Editing a nanobody against archaeal ribosomal protein eS1

The target, small ribosomal subunit protein eS1 from unclassified Theionarchaea: MARQRKKDPWKSKQWYNIYAPSMFGKQHIGETPTDDPKKLIGRTIDVTGKDLSGDFKKSHIKMYFKINEVTGNEAHTEFVCHEVSRSYMRAQIRRRNTKVEAIADIATKDGKKARVTVAGLCYRTTTSKQEVALRKAISESIIQAASHLTLEQFVQELFLSKVASDAFRNAKSVYPLRRVEIVKAKVI

The starting nanobody: QVQLQESGGGLVQPGGSLRLSCAASGFTFRLFAMNWVRQAPEKGLEWVSAIDSGDGDTYYKDSVKGRFTVSRDNAKNTLYLQMNSLKPEDAAQYYCAKAGRSPEEYEKYRGQGTQVTVSS

The two are predicted to dock like this:
Amino acid sequence: MARQRKKDPWKSKQWYNIYAPSMFGKQHIGETPTDDPKKLIGRTIDVTGKDLSGDFKKSHIKMYFKINEVTGNEAHTEFVCHEVSRSYMRAQIRRRNTKVEAIADIATKDGKKARVTVAGLCYRTTTSKQEVALRKAISESIIQAASHLTLEQFVQELFLSKVASDAFRNAKSVYPLRRVEIVKAKVI
Amino acid sequence: QVQLQESGGGLVQPGGSLRLSCAASGFTFRLFAMNWVRQAPEKGLEWVSAIDSGDGDTYYKDSVKGRFTVSRDNAKNTLYLQMNSLKPEDAAQYYCAKAGRSPEEYEKYRGQGTQVTVSS
């Protein structure tokens, strides 16, 4: 006797298209099958910056989007996290250089909150006092920039490396910086 | 819905110049790399030029380097291709294309094209 299945789990599944948030033009980012579209709500999809935008210089960026709405066969998402790959970050750190990490808890002008982890890469070793001053300059720059932007605008400025560039410009007078990288930005 | 509309093509003599424009809507233009591709009779699509997202770097097929310049105006959602020193082999239908996840998306996210004709 062949094993009878009352429900083949694949027979009732339908394919759903997953779209990035409107800040990225509802770009198609994937497909997933499910037998119950309510199960999609809350799932997180990750895409590289290259896959999202076609910009090859953004392969080191991962974007995380969470499905918050399903309509018909379409799953729509909201931004959760922007992060840089660990292998890219390791490649940025040169021998005998110092990495100074800062955390900025930002609030955007539309009331959204995010935690931003930032690395300042210094040419030389630093003292404790220099590290504290540098972390403060970097975090204040990012907090101030975010206060003038909506979350959508802030994420777009992160993606285009504008936030990092501005933080570098604002902090380099405190101590010789080679670079500022936004390691991670996650919505709270 | 992504919409791209090319313009600026026409008839020009060898050595002449044209400036192509591509008006974009339905997506956040500045976040995406953009491409120019062309198709001559009896040939497939040929990549011509690209520009990275934001105010990013530009890239060119070897045969057009030094003659063509791609640029973008993110405030106007417009992509440009300045074509100088045009040659008969540049004659083609020119398309702008939004870059995406894969090369197949060039065909999905391109406009109707604009014709460039180069004749003596």
């Amino acid at each position: 006797m062949a094993r009878q299945r009352k429900k083949d789990p694949w027979k009732s599944k339908q394919w759903y298209n997953i779209y990035a948030p409107s800040m990225f033009g509802k770009q198609h980012i994937g497909e997933t099958p499910t037998d119950d579209p309510k199960k999609l709500i809350g799932r997180t999809i990750d895409v590289t910056g290259k896959d999202l935008s076609g910009d090859f210089k953004k392969s080191h960026i991962k974007m995380y989007f969470k499905i918050n709405e399903v309509t018909g066969n379409e799953a729509h998402t909201e931004f959760v996290c922007h992060e840089v790959s660990r292998s890219y970050m390791r490649a940025q750190i040169r021998r005998r250089n110092t990495k100074v990490e800062a955390i900025a808890d930002i609030a955007t002008k539309d009331g959204k909150k995010a935690r931003v982890t930032v690395a300042g890469l210094c040419y030389r070793t630093t003292t404790s006092k220099q590290e504290v001053a540098l972390r403060k300059a970097i975090s204040e720059s990012i907090i101030q920039a975010a206060s003038h932007l909506t979350l959508e605008q802030f994420v777009q400025e992160l993606f285009l490396s504008k936030v990092a560039s501005d933080a570098f410009r604002n902090a380099k007078s405190v101590y010789p910086l080679r670079r500022v990288e936004i390691v991670k930005a996650k919505v709270i | 819905q992504v919409q791209l509309q090319e313009s600026g093509g026409g008839l020009v003599q060898p050595g002449g110049s044209l400036r192509l424009s591509c008006a974009a809507s339905g997506f956040t233009f500045r976040l995406f790399a953009m491409n120019w591709v062309r198709q001559a009779p009896e040939k497939g699509l040929e990549w011509v030029s690209a520009i990275d997202s934001g105010d990013g770097d530009t890239y060119y097929k070897d045969s057009v380097k030094g003659r063509f310049t791609v640029s973008r105006d993110n405030a106007k959602n417009t992509l440009y291709l300045q074509m100088n020193s045009l040659k008969p082999e540049d004659a083609a239908q020119y398309y702008c294309a939004k870059a995406g996840r894969s090369p197949e998306e060039y065909e999905k996210y391109r406009g109707q094209g604009t014709q460039v004709t180069v004749s003596s």

The target site comprised a loop and strand from Met23 to Glu31, a helix and loop from Lys50 to Lys58, and a helical face bearing Gln156, Glu157, Phe159 and Leu160. All three nanobody binding loops, CDR1 to CDR3, reached it. Numbering is sequential along each chain, not by an antibody scheme.

Nothing was measured: the structures were predicted, and a computational model judged each change in binding. Every variant was a single edit of the best nanobody so far, the parent sequence, and was compared with it.

Arg30Ala, in CDR1, was predicted to leave binding about the same and was not kept. Arginine had formed a hydrogen bond with target Gln156 and a salt bridge with Glu157 while resting against Leu160. Alanine only grazed Leu160, although binder Leu31 gained contact with target Phe159. The polar links may have been worth little, as is common where water competes for them.

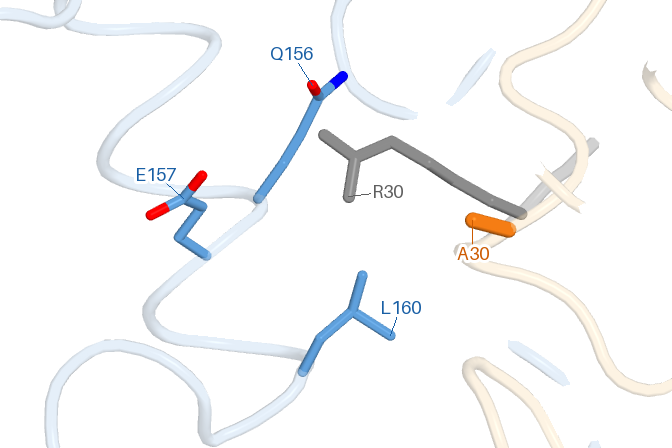
Arg30Ala, with the old side chain gray, the new one orange, and target Gln156, Glu157 and Leu160 blue. In every panel, a dashed line is a polar contact in that particular model; the text counts only contacts that most of the models share.

Ser53Arg, in CDR2, was computed to be strongly unfavorable and was dropped. The binder's serine had lain against target Asp55, with both backbone and side-chain hydrogen bonds. The variant could not be placed reliably, so it is only an inference that arginine was too bulky for this close fit.

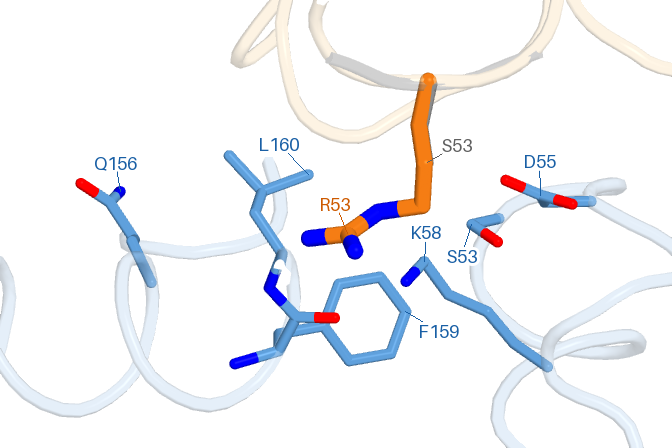
Ser53Arg laid onto the parent's pose, beside target Asp55, Lys58 and Leu160.

In CDR3, Arg101Asn was computed to be neutral, and the parent sequence stood. Arginine had touched target Ile29 and Asp51, whereas asparagine reached only Asp51, suggesting that the Ile29 contact added little.

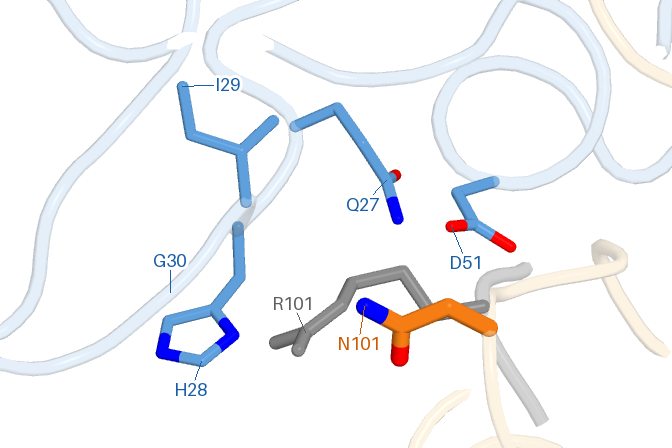
Arg101Asn with target Ile29 and Asp51.

Next door, Gly100Asn made no appreciable predicted difference and was set aside. Glycine had skimmed target Gln27, Lys50, Asp51 and Gly54, and asparagine skimmed only Gln27. Neither engaged the target closely.

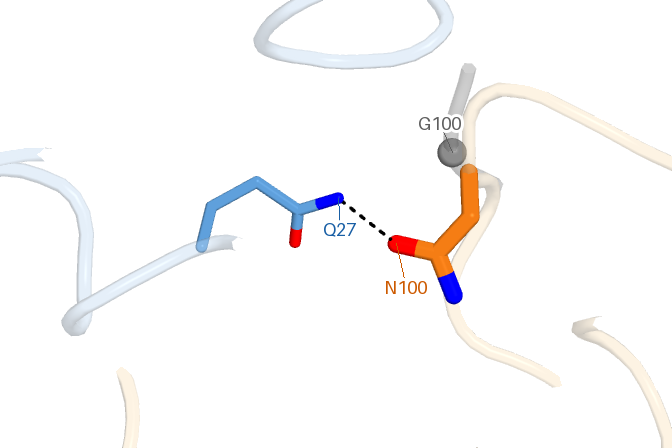
Gly100Asn with target Gln27.

Ser53Asn was predicted to impair binding severely and was discarded. No dependable model of the complex emerged. Asparagine can form hydrogen bonds, but its larger amide probably could not reproduce serine's fit against target Asp55.

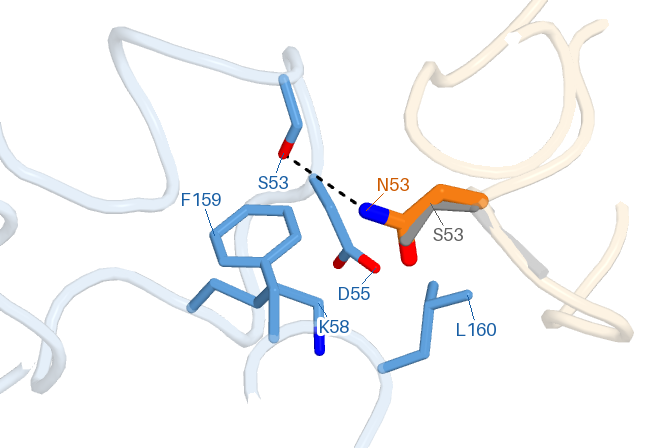
Ser53Asn near target Ser53, Asp55 and Lys58.

With Leu31Val, in CDR1, predicted binding was essentially unchanged, and leucine stayed. Both side chains nestled against target Phe24, Gln156 and Leu160, so this largely nonpolar patch appeared to accept a smaller hydrocarbon.

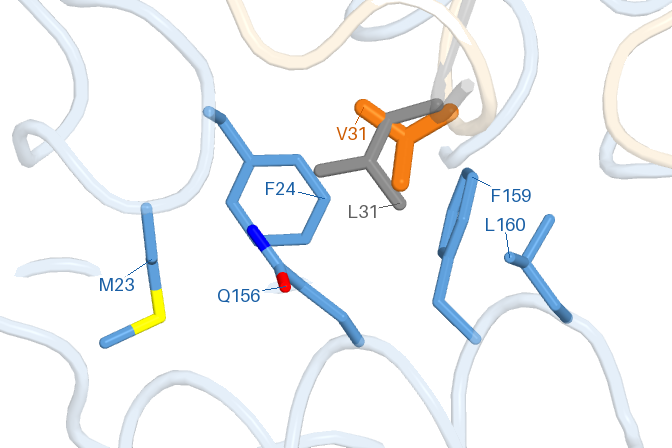
Leu31Val with target Phe24, Gln156 and Leu160.

Leu31Lys was predicted to destabilize the complex greatly and was rejected. Its binding geometry was uncertain. A likely cause was the cost of stripping water from a charged amine to set it where leucine had met target Phe24 and Leu160.

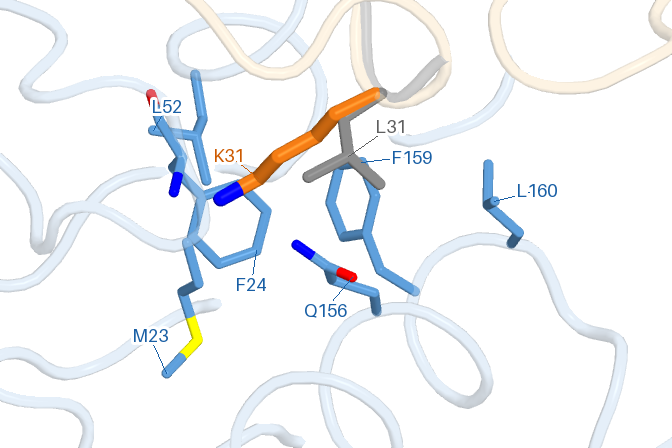
Leu31Lys overlaid on the parent's pose, among target Phe24, Phe159 and Leu160.

Arg30Ser was computed to be neither favorable nor unfavorable and was not adopted. Like alanine, serine gave up the links to target Gln156 and Glu157 and scarcely reached Leu160, again suggesting that they were dispensable.

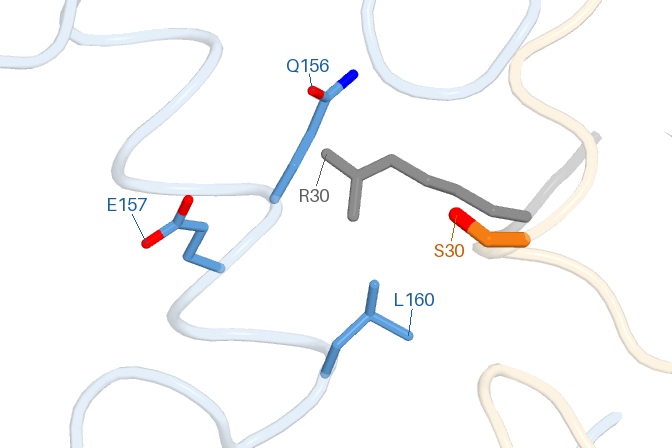
Arg30Ser with target Gln156, Glu157 and Leu160.

Leu31Gln was computed to be highly unfavorable and went no further. It yielded no trustworthy pose. Because glutamine is uncharged, the valine, lysine and glutamine variants together suggested that the patch around target Phe24 and Leu160 disfavored polar groups generally.

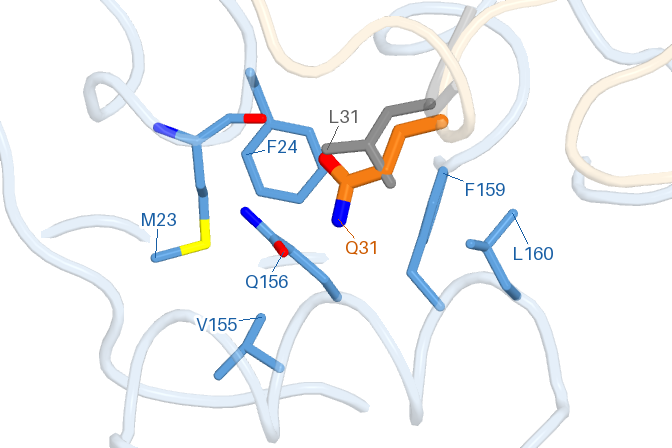
Leu31Gln near target Phe24, Gln156 and Leu160.

Asp52Asn, in CDR2, was predicted to improve binding, and this variant became the parent sequence. The binder's aspartate had held a negative charge close to that of target Asp55. Asparagine, similar in shape but neutral and able to donate hydrogen bonds, kept the contact and bonded to Asp55. Trading repulsion for attraction plausibly explained the gain, despite lost contact between binder Arg101 and target Asp51.

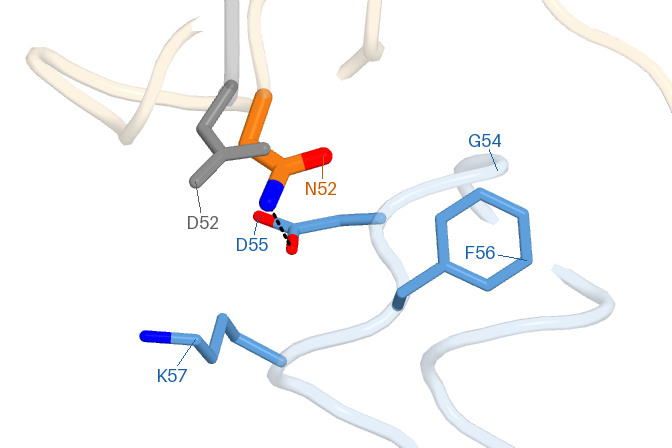
Asp52Asn with target Asp55, Phe56 and Lys57.

Thr28Lys, in CDR1, had little computed effect and was not retained. Threonine had only brushed target Met23 and Gln156, while lysine formed a salt bridge with Glu152. The cost of ordering a long, well-hydrated side chain may have cancelled that benefit.

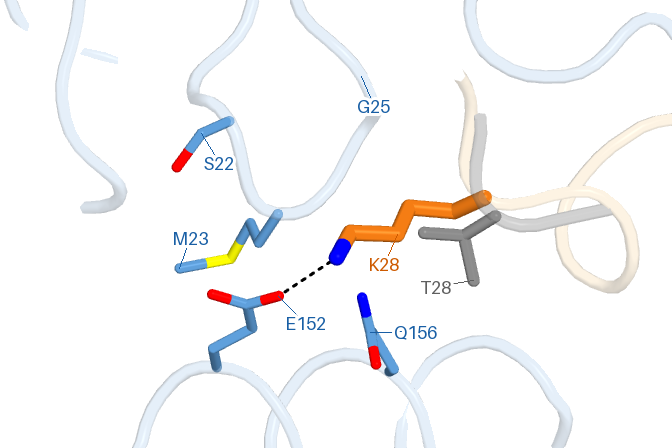
Thr28Lys with target Met23, Glu152 and Gln156.

Ala99Gly, in CDR3, was predicted to stabilize the complex and was carried forward with Asp52Asn. Alanine had lightly touched target Ser53 and Gly54, and glycine added only a faint contact with Gln27. Nearby, however, binder Arg101 gained a hydrogen bond between its backbone and that of target Asp51. Removing the methyl group may have let the loop settle into a better position.

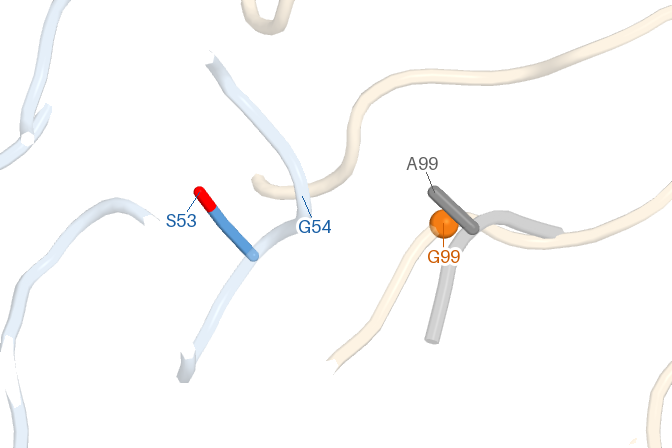
Ala99Gly with target Ser53 and Gly54.

Ser53Asp was predicted to impair binding, so serine remained. Aspartate gained a hydrogen bond to the target's own Ser53, a salt bridge with Lys58 and contact with Leu160. It also lost both hydrogen bonds to target Asp55 and placed a negative charge beside it, which apparently outweighed those additions.

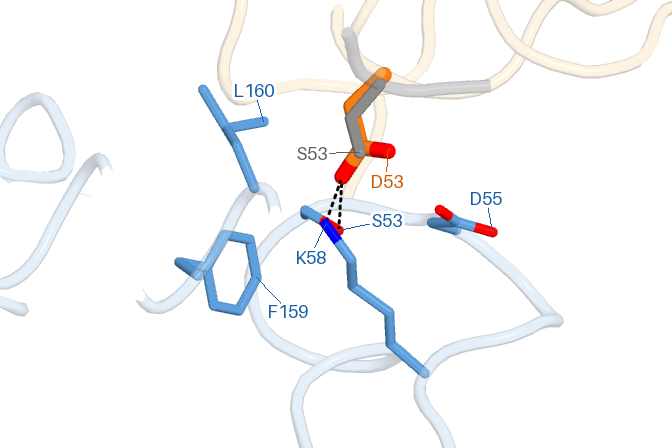
Ser53Asp with target Ser53, Asp55, Lys58 and Leu160.

Thr28Pro was computed to be favorable and joined Asp52Asn/Ala99Gly in the parent sequence. Threonine's glancing contacts with target Ser22, Met23 and Gln156 gave way to a proline ring seated against Phe24 and Gly25. The closer nonpolar fit probably helped, and proline's restricted backbone may also have steadied CDR1.

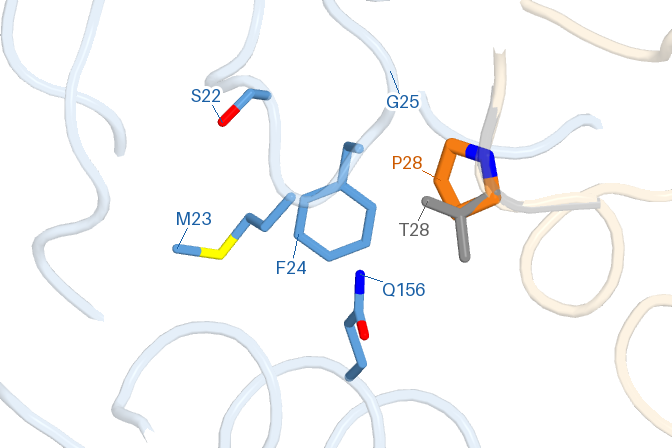
Thr28Pro with target Met23, Phe24 and Gly25.

Tyr59Gln, in CDR2, left predicted binding much as it was and was not kept. Both residues leaned on target Phe56. Binder Asn52 gained contact with Phe56 and a hydrogen bond to its backbone, and binder Asp57 gained packing against target Lys57. Meanwhile, binder Arg101 lost its contacts with target Ile29 and Asp51, including the backbone bond, so gains in one loop may have offset losses in another.

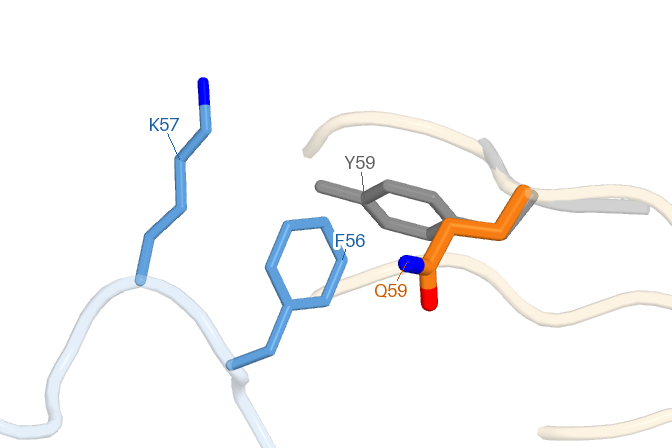
Tyr59Gln with target Phe56 and Lys57.

For Arg30Thr, the computed effect was negligible, and the parent sequence stood. Threonine preserved contact with target Leu160 but lost the salt bridge to Glu157, a loss that alanine and serine had also tolerated.

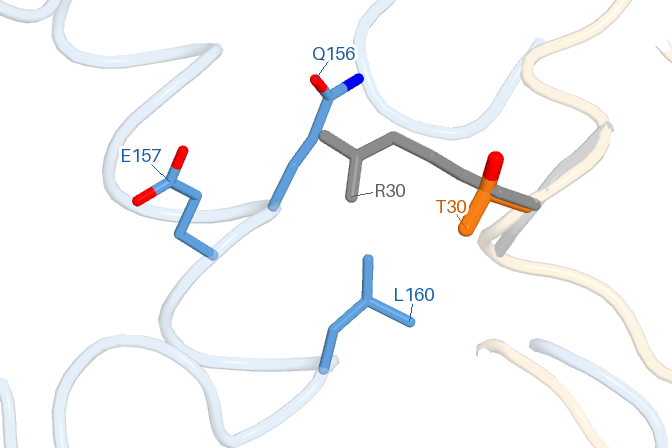
Arg30Thr with target Gln156, Glu157 and Leu160.

Asn52Arg was predicted neither to stabilize nor to destabilize the complex, and asparagine stayed. Arginine replaced the hydrogen bond to target Asp55 with a salt bridge and lay against Lys57. However, its charge approached target Lys58, and binder Asp57 lost its salt bridge to target Lys57. The neighboring lysines seemed to cancel the value of a positive charge here.

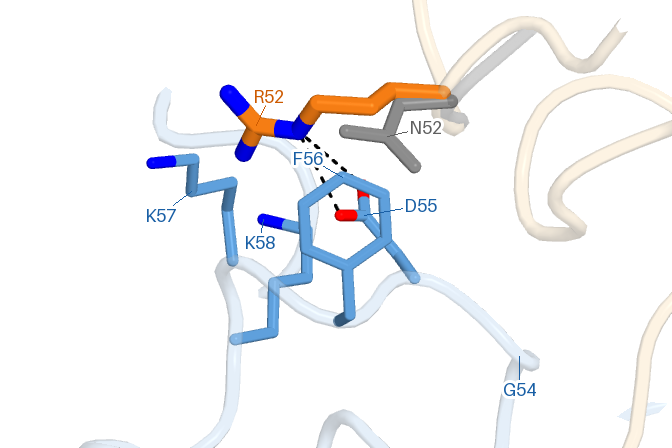
Asn52Arg with target Asp55, Lys57 and Lys58.

Phe32Glu, in CDR1, was computed to be unfavorable and was dropped. The aromatic ring had rested against target Phe24, Gln27 and Ser53. Glutamate kept the Ser53 contact and hydrogen-bonded to Gln27 but lost Phe24. Binder Lys98 also lost its hydrogen bond to target Gln27, and binder Arg101 lost its contact with target Ile29 and its backbone bond to Asp51. The ring may therefore have both covered nonpolar surface and supported CDR3.

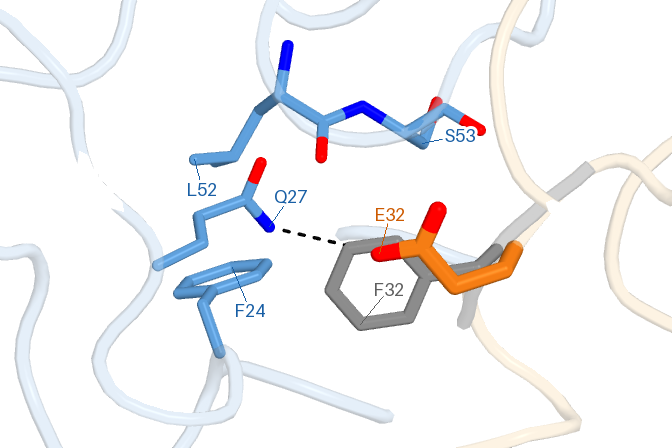
Phe32Glu with target Phe24, Gln27 and Ser53.

The best design overall was Thr28Pro/Asp52Asn/Ala99Gly, which had a confidently modelled interface and was predicted to bind far better than the starting nanobody.

Its sequence: QVQLQESGGGLVQPGGSLRLSCAASGFPFRLFAMNWVRQAPEKGLEWVSAINSGDGDTYYKDSVKGRFTVSRDNAKNTLYLQMNSLKPEDAAQYYCAKGGRSPEEYEKYRGQGTQVTVSS

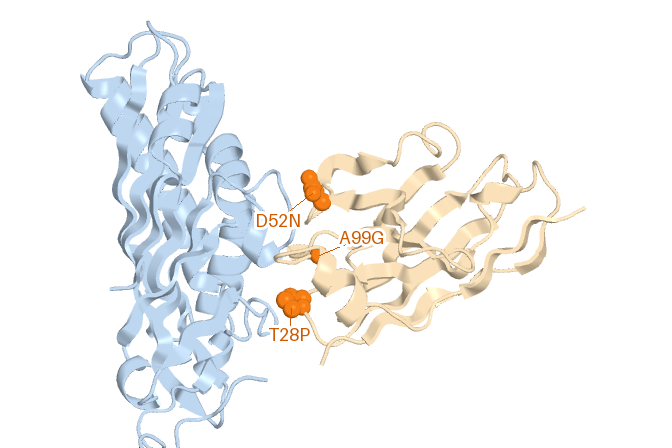
The final complex, with the target pale blue, the binder pale orange, and side chains that differ from the start as orange spheres.

Against this target, the predictions favored nonpolar CDR1 side chains around target Phe24 and Leu160: proline at binder position 28, leucine or valine at 31, and phenylalanine at 32. Around target Asp55, they favored hydrogen-bond donors, with a small serine at binder position 53 and asparagine at 52, where arginine did about as well. In CDR3 they favored glycine at 99, possibly because it allowed backbone pairing with target Asp51. The final model also held hydrogen bonds from binder Ala33 to the backbone of target Ser53, and from binder Lys98 and Glu105 to target Gln27, though these binder positions were never varied.

The predictions argued against lysine or glutamine at binder position 31, glutamate at 32, larger residues at 53, and negative charge beside target Asp55. Binder positions 30, 59, 100 and 101 tolerated the replacements tried, and salt bridges to target Glu152 or Glu157 made little computed difference. Close nonpolar packing and well-placed hydrogen bonds appeared to matter more than extra charge pairs.